Antibody Fv design against a bacterial dinitrogenase cofactor biosynthesis domain

The target is a bacterial dinitrogenase iron-molybdenum cofactor biosynthesis domain-containing protein, possibly represented here by a single domain. Its site combines a loop near the N-terminus, the face of a helix near the C-terminus and neighbouring strands.

Target sequence: MRIAFTSTGKSWDSIIDSRFGRTEYIVIFDEETKTLELVDNSAVKNEAHGAGTATAQKMYEVKPDVLITGNGPGETAATALKNLNMKIYVDAHNLTLEQAYESYRNGALKEI

Starting Fv: VH: DVQLQESGPSLVKPSQTLSLTCSVTGDSVTRNSWSWIRKFPGNRLEYMGYVMSAGITYYNPSLKSRISITRDTSKNQYYLDLNSVTTEDTATYYCANKKLEYWGQGTLVTVSA VL: DIVLTQSPATLSVTPGNSVSLSCRASQSVSKYLHWYQQKSHESPRLLIKYVSQSMSGIPSRFSGSGSGTDFTLSINSVETEDFGMYFCQQSFDDPHTFGGGTKLEIK

In silico complex, binder last:
């Protein structure tokens, strides 16, 4: 399974970015290889509108199996993600990536 | 209260493996994430690596080929193995949780012929 | 690796005076910057996490500020027990790295 996090930093000690559309980083954990991959999403800072759609496009490029985030995608981004076979877990506010992963594994995160 | 205590040799010869033990009390070694830090002469600190509660490890790239961090749940301990040491590995070694909130007392390891 | 440059290397102060210790990062570490105190023959002690969040039991004379690349640890009215080494540390990216330290000593 490839697990994506919206993140304010690049490591397991980083905090979940509660924003889906404006997240600066997407961190991908590959459960088979046990490695983190960093996806730089910082170009979204230049988007006056459509940041959620731009981030959704990044998800299509990366194709994770799971997304863990805080607020979750807005209506437009959620529509853009419709055809991606990806489970979305929300409400990981104020958790580190490590804590969010553990909550996901324990079934403690809300799926939408 | 969480307490950490390092144990192991104070003197290791070059080319040998440095092996240290951290004994954890007040928490389960599998419930938290744990790290090894070292302090060189001259006060330079290095984050060596960690093992997460899920068993995932990270090793500083400068040490990746020589370092191993493992756990023993029955003894509530975790370990550092550093292979092929040189005199440049002389340092005070600390065990700590991954976020560096709790530290052991440190143990000086000298690498000398 | 993200380099943290602490300045000054040594800071001599008379007890009762206030001081500021600087930590500058080679790239943004966001708010993932932490401060440690290490007195002679002791282990490091976490003082401040995430730039400005004081750990329980830390005297109120210690405070942290800054963001991105420039961070400051302030000690108002230095006491004799405050002398020792101070390190900053970033947890933004792996490997986590430390600054070279500032030695706070009696003038």

Binder residues are prefixed HC (heavy chain) or LC (light chain), and unprefixed residues belong to the target. Numbering is sequential along each chain and follows no antibody scheme. All structures are predicted, and the binding outcomes are computed from their interfaces, not measured.

In the starting model, the light chain lies along the loop from Thr8 to Ile15. The heavy chain packs against Trp12 and Phe29 and makes polar contacts with Asp13 and the helix residues Glu98 and Glu102. Each step is compared with the parent, the highest-ranking design up to that point.

Step 1. The edits are HC Ser53 to Gly, LC Phe92 to Glu and LC Asp94 to Ser. HC Ser53 hydrogen-bonds to Glu102, and LC Asp94 grazes Ser11. LC Phe92 rests against Gly9, Lys10 and Tyr25, with a main-chain hydrogen bond to Lys10. The variant ranks far lower and is discarded. No reliable complex emerges. Replacing a packed ring with a charge may be costly, but the edits cannot be separated.

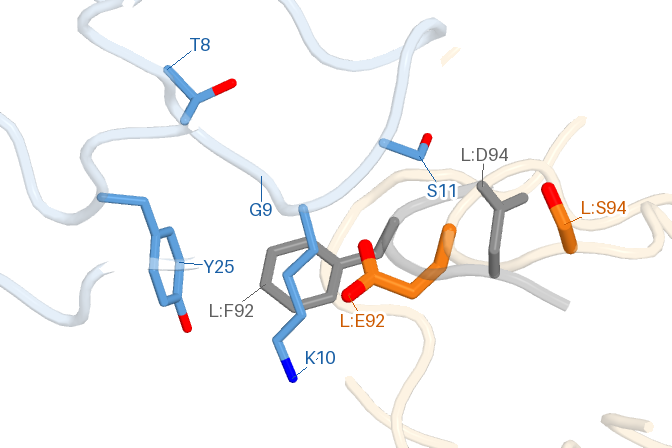
LC Phe92 to Glu and LC Asp94 to Ser near Gly9, Lys10, Ser11 and Tyr25, with old side chains gray, new ones orange and target residues blue. Each close-up shows one of several predicted models, with close polar atoms joined by dashes; the discussion ignores those that don't recur across predictions.

Step 2. LC Tyr32 changes to Arg, LC Phe92 to Ser and LC Asp93 to Glu. LC Tyr32 packs against Thr8, Ser14 and Ile15 and hydrogen-bonds to Thr8 and the Ile15 backbone. LC Phe92 and LC Asp93 both lie against Lys10. Predicted affinity falls sharply, so the parent stays. LC Arg32 bonds to the Asp13 backbone, LC Ser92 makes a backbone hydrogen bond with Ser11, and LC Glu93 adds a salt bridge to Lys10. These polar contacts apparently cannot replace the packing of the lost rings.

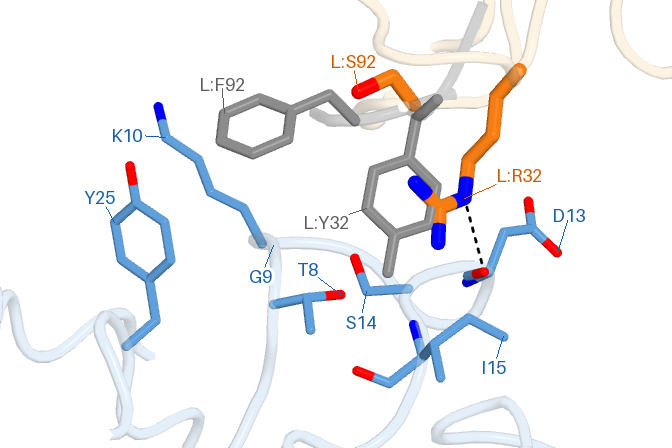
LC Tyr32 to Arg and LC Phe92 to Ser beside Thr8, Lys10, Asp13, Ile15 and Tyr25.

Step 3. LC Tyr32 to Ala is tested alone, at the position that meets Thr8, Ser14 and Ile15. This design is predicted to bind worse and is set aside. LC Ala32 has no stable contact with the target, probably because a methyl group can neither reach the loop nor hydrogen-bond to it.

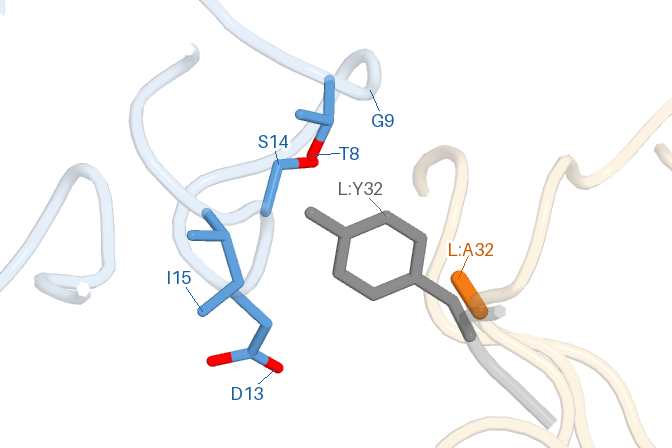
LC Tyr32 to Ala beside Thr8, Ser14 and Ile15.

Step 4. HC Ile56, which packs against Phe29, becomes Tyr, and LC Phe92, which covers Gly9, Lys10 and Tyr25, becomes Gln. The pair ranks lower and is not kept. HC Tyr56 retains Phe29, reaches Lys34 and Tyr101, and hydrogen-bonds to the latter. LC Gln92 packs on Lys10 and forms main-chain bonds with Lys10 and Ser11, but leaves Gly9 and Tyr25. That loss may outweigh the added contacts, although neither edit is isolated.

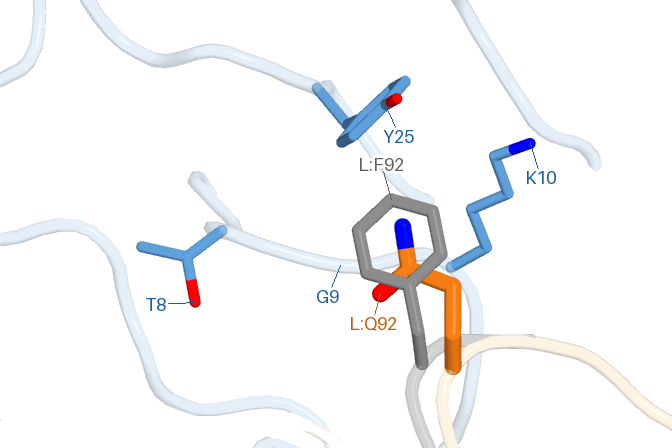
LC Phe92 to Gln near Gly9, Lys10 and Tyr25.

Step 5. HC Ser33 to Gly accompanies LC Phe92 to Tyr. The serine hydrogen-bonds to Glu98, and the phenylalanine sits against Gly9, Lys10 and Tyr25. A large fall in predicted affinity leaves the parent in place. The binding mode is too uncertain to assign contacts. Either the hydroxyl removed from the heavy chain or the one added to the light chain could be responsible.

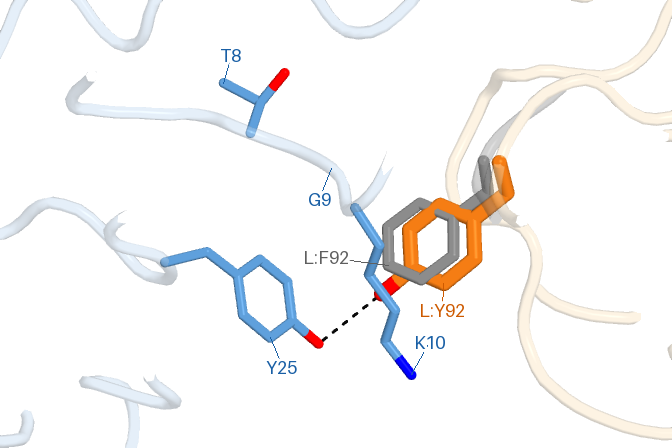
LC Phe92 to Tyr near Thr8, Gly9, Lys10 and Tyr25.

Step 6. The edits are LC Ser91 to Ile and LC Asp93 to Tyr. The former residue makes a backbone hydrogen bond with Ser11, and the latter packs against Lys10. The variant is predicted to bind worse and is dropped. Both contacts persist and LC Ile91 adds packing on Asp13, but LC Phe92 loses its main-chain bond to Lys10. Bulkier neighbours may shift it out of register with the target loop.

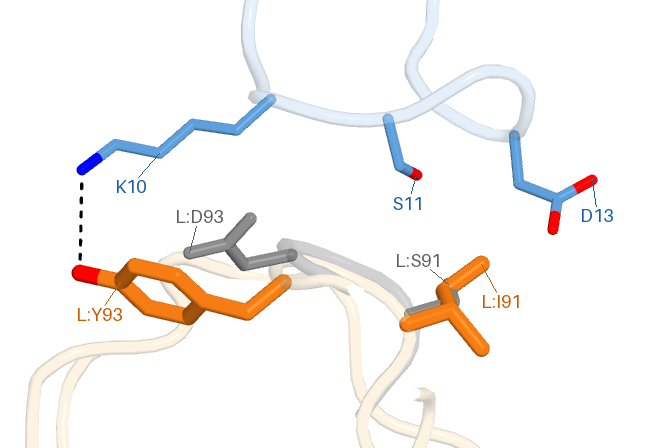
LC Ser91 to Ile and LC Asp93 to Tyr beside Lys10, Ser11 and Asp13.

Step 7. HC Ser53, the hydrogen-bond partner of Glu102, becomes Ala, while LC Phe92, on Gly9, Lys10 and Tyr25, becomes Gly. The result ranks far below the parent, which is retained. HC Ala53 only brushes Glu98 and Glu102. LC Gly92 keeps the main-chain bond to Lys10 but has no side chain to pack. The lost helix bond and lost ring may both contribute.

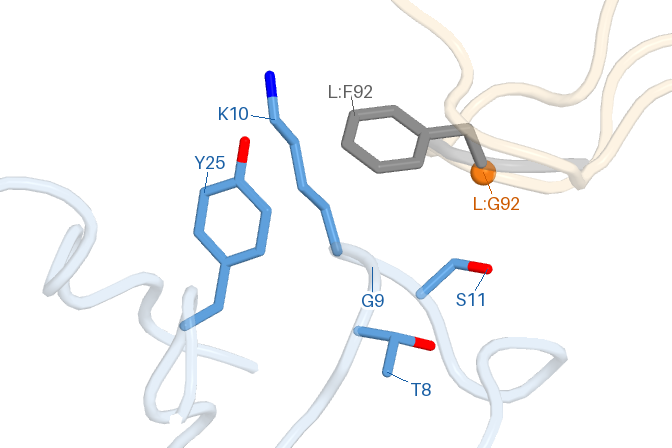
LC Phe92 to Gly near Gly9, Lys10 and Tyr25.

Step 8. The only edit is HC Ile56 to Met, at the contact with Phe29. Predicted affinity falls steeply, and the edit is rejected. No dependable pose is obtained, so contacts do not explain the size of the effect. A compact, branched side chain may suit this spot better than a flexible one.

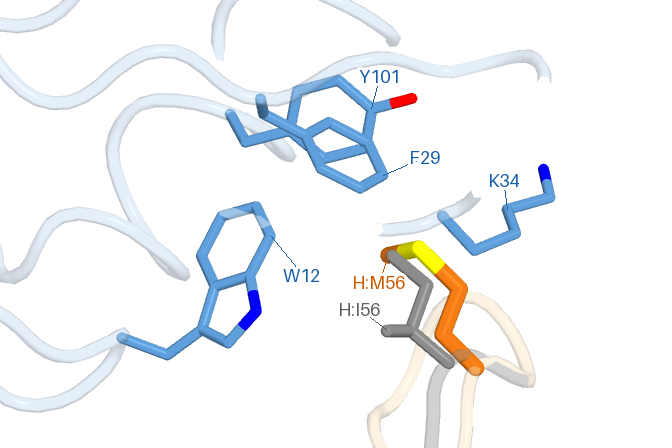
HC Ile56 to Met near Trp12, Phe29, Lys34 and Tyr101.

Step 9. HC Met52 changes to Asn and HC Ala54 to Leu. The methionine packs against Trp12 and Glu98, whereas the alanine has no lasting contact. This variant ranks far lower and goes no further. Its placement on the target is unreliable. A short polar amide is plausibly a poor partner for the Trp12 ring, though the leucine may share the cost.

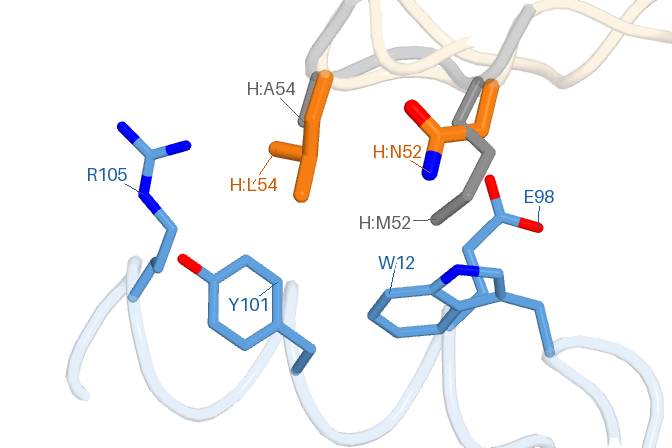
HC Met52 to Asn and HC Ala54 to Leu near Trp12, Glu98, Tyr101 and Arg105.

Step 10. HC Ala54, which makes no stable contact, is changed alone to Tyr. The design is predicted to bind better and becomes the parent. HC Tyr54 packs against Tyr101 and Arg105 and forms a backbone hydrogen bond with Lys34, while HC Ile56 gains contact with Trp12. A large ring probably spans the gap to the helix, where aromatic and guanidinium groups offer suitable flat surfaces.

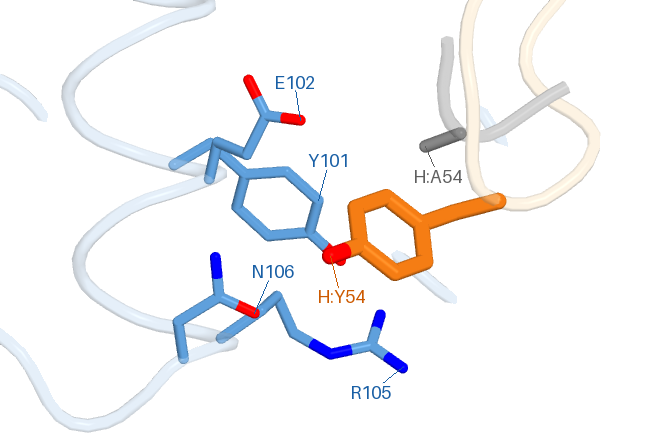
HC Ala54 to Tyr beside Tyr101, Glu102 and Arg105.

Step 11. HC Ser33 to Lys is paired with LC Ser91 to Asn. These serines hydrogen-bond to Glu98 and, through a backbone contact, Ser11, respectively. Predicted affinity drops far below that of the parent, and neither edit is kept. HC Lys33 forms a salt bridge with Asp13 and a backbone bond with Glu98, and LC Asn91 keeps Ser11 and packs on Asp13. However, HC Lys98 loses its Asp13 salt bridge and HC Tyr54 its Lys34 bond. The larger side chains may crowd Asp13 and displace existing partners.

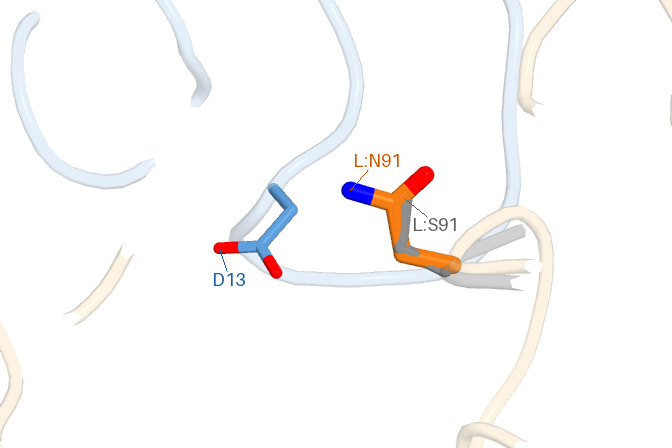
LC Ser91 to Asn beside Asp13.

Step 12. LC Asp94, in marginal contact with Ser11, is lengthened to Glu. The variant ranks lower, so the parent is unchanged. LC Glu94 merely skims Ser11 and Trp12, and LC Asp93 gains a salt bridge to Lys10. These contacts do not account for the decline.

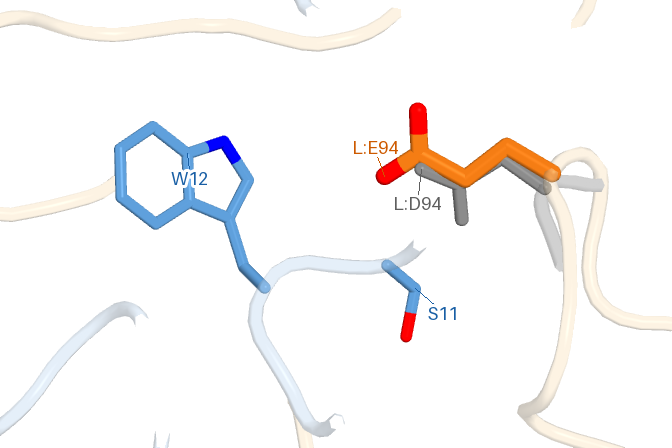
LC Asp94 to Glu near Ser11 and Trp12.

Step 13. The edits are HC Ser53 to Arg and LC Tyr32 to His. In the current parent the serine only grazes Glu102, while the tyrosine engages Thr8, Ser14 and Ile15. Predicted affinity rises, and both edits are carried forward. HC Arg53 packs against Glu102 and forms a salt bridge with it. LC His32 preserves the hydrogen bonds to Thr8 and the Ile15 backbone but cedes Ile15 packing to LC Tyr50, which also bonds to the Asp13 backbone. HC Ile56 loses a contact with Tyr101. Charge pairing at the helix and a smaller polar ring at the loop could each help.

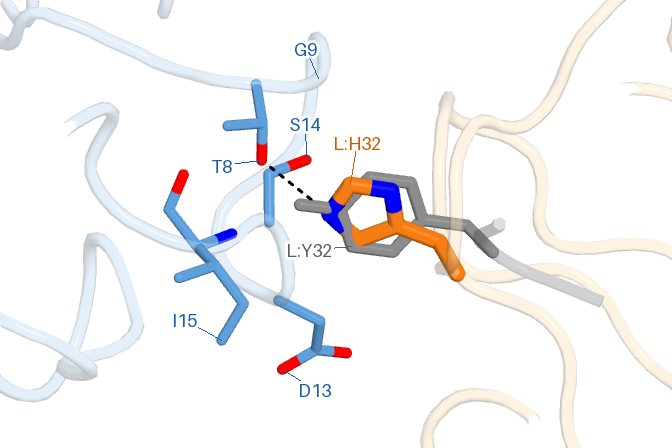
LC Tyr32 to His beside Thr8, Asp13, Ser14 and Ile15.

Step 14. HC Lys99 changes to Gly, LC Met55 to Leu and LC His96 to Tyr. The lysine lightly touches Asp13, Thr96 and Gln99, the methionine has no steady partner, and the histidine hydrogen-bonds to Asp13. The combination ranks higher and replaces the parent. LC Tyr96 packs against and hydrogen-bonds to Ser11 and Asp13, also reaching the Asp13 backbone. HC Gly99 and LC Leu55 make no stable contacts. The tyrosine's longer reach is a plausible explanation, but indirect effects of the other edits remain possible.

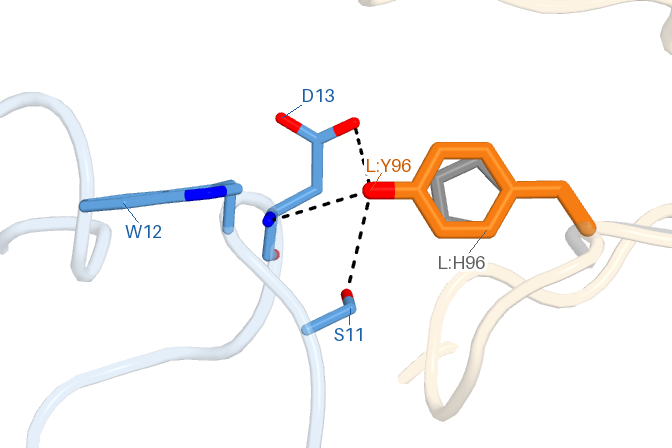
LC His96 to Tyr beside Ser11, Trp12 and Asp13.

Step 15. LC His32 becomes Ser, LC Tyr50 becomes Asn and LC Asp94 becomes Asn. The histidine contacts Thr8, Ser14 and Ile15, the tyrosine meets Ile15 and the Asp13 backbone, and the aspartate brushes Ser11. The design is predicted to bind worse and is not adopted. LC Ser32 and LC Asn50 lose hold of the target, while LC Asn94 stays marginal. Backbone bonds from LC Phe92 to Ser14 and LC Tyr96 to Asp13 also disappear. The shorter side chains probably leave the loop less well supported.

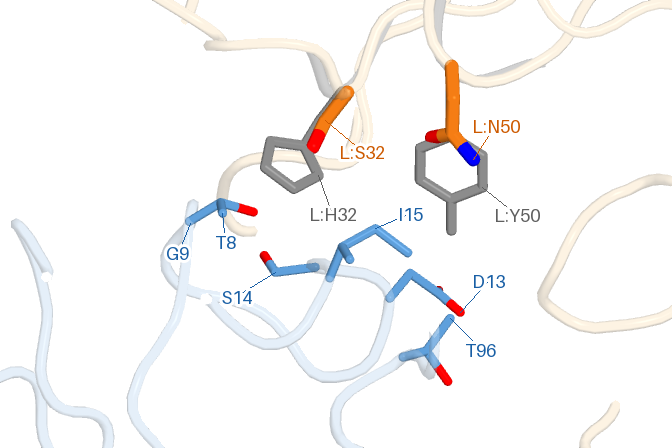
LC His32 to Ser and LC Tyr50 to Asn near Thr8, Asp13, Ser14 and Ile15.

Step 16. HC Tyr54 to Ser is tested alone. The tyrosine lies against Tyr101, Glu102 and Arg105 and has a backbone bond with Lys34. Predicted affinity falls by a large margin, and the parent stands. HC Ser54 makes no persistent contact. HC Arg53 loses its Glu102 salt bridge, and HC Ile56 leaves Trp12 while gaining Lys34. The ring thus appears to position its neighbours as well as cover the helix.

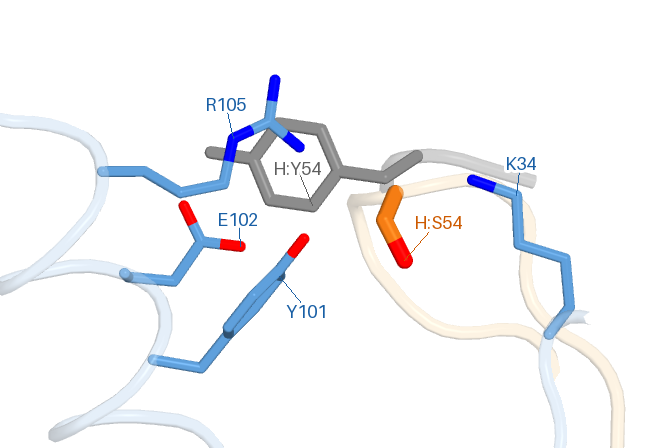
HC Tyr54 to Ser near Lys34, Tyr101, Glu102 and Arg105.

The best design overall comes from step 14. It ranks far higher than the starting Fv, and its interface is predicted with confidence. It carries HC Ser53 to Arg, HC Ala54 to Tyr, HC Lys99 to Gly, LC Tyr32 to His, LC Met55 to Leu and LC His96 to Tyr.

Final Fv: VH: DVQLQESGPSLVKPSQTLSLTCSVTGDSVTRNSWSWIRKFPGNRLEYMGYVMRYGITYYNPSLKSRISITRDTSKNQYYLDLNSVTTEDTATYYCANKGLEYWGQGTLVTVSA VL: DIVLTQSPATLSVTPGNSVSLSCRASQSVSKHLHWYQQKSHESPRLLIKYVSQSLSGIPSRFSGSGSGTDFTLSINSVETEDFGMYFCQQSFDDPYTFGGGTKLEIK

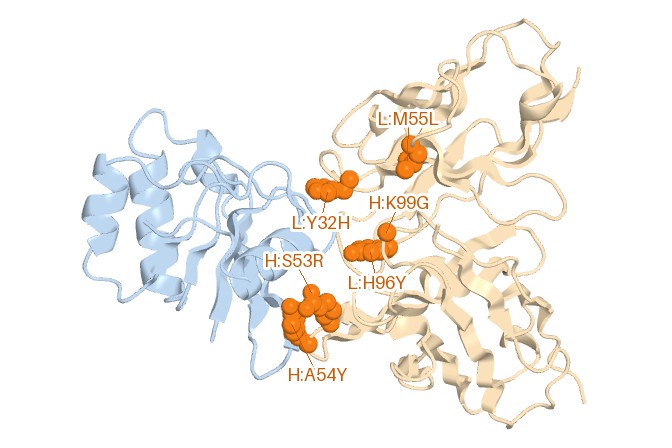
The whole final complex, with the target pale blue, the binder pale orange and side chains that differ from the start as orange spheres.

At the helix, the predictions favor a large aromatic residue at HC position 54 against Tyr101 and Arg105, the preference best supported by single edits. They also favor positive partners for the target's acids: HC Arg53 for Glu102, and HC Lys98 for Asp13 and Glu98. HC Ser33 supplies a short hydrogen-bonding side chain for Glu98. Trp12 takes hydrophobic packing from HC Tyr50, HC Met52 and HC Ile56, the last also covering Phe29.

Along the loop, the predictions favor rings: hydrogen-bonding His or Tyr at LC position 32, LC Tyr50 at Ile15, LC Tyr96 at Ser11 and Asp13, and LC Phe92 over Gly9, Lys10 and Tyr25. Every variant replacing LC Phe92 ranks lower, although each carries other edits.

The predictions argue against small residues at HC position 54 or LC position 32, Met at HC position 56 and Glu at LC position 94. More tentatively, they discourage enlarging HC Ser33 or LC Ser91, and trading ring packing for extra polar contacts.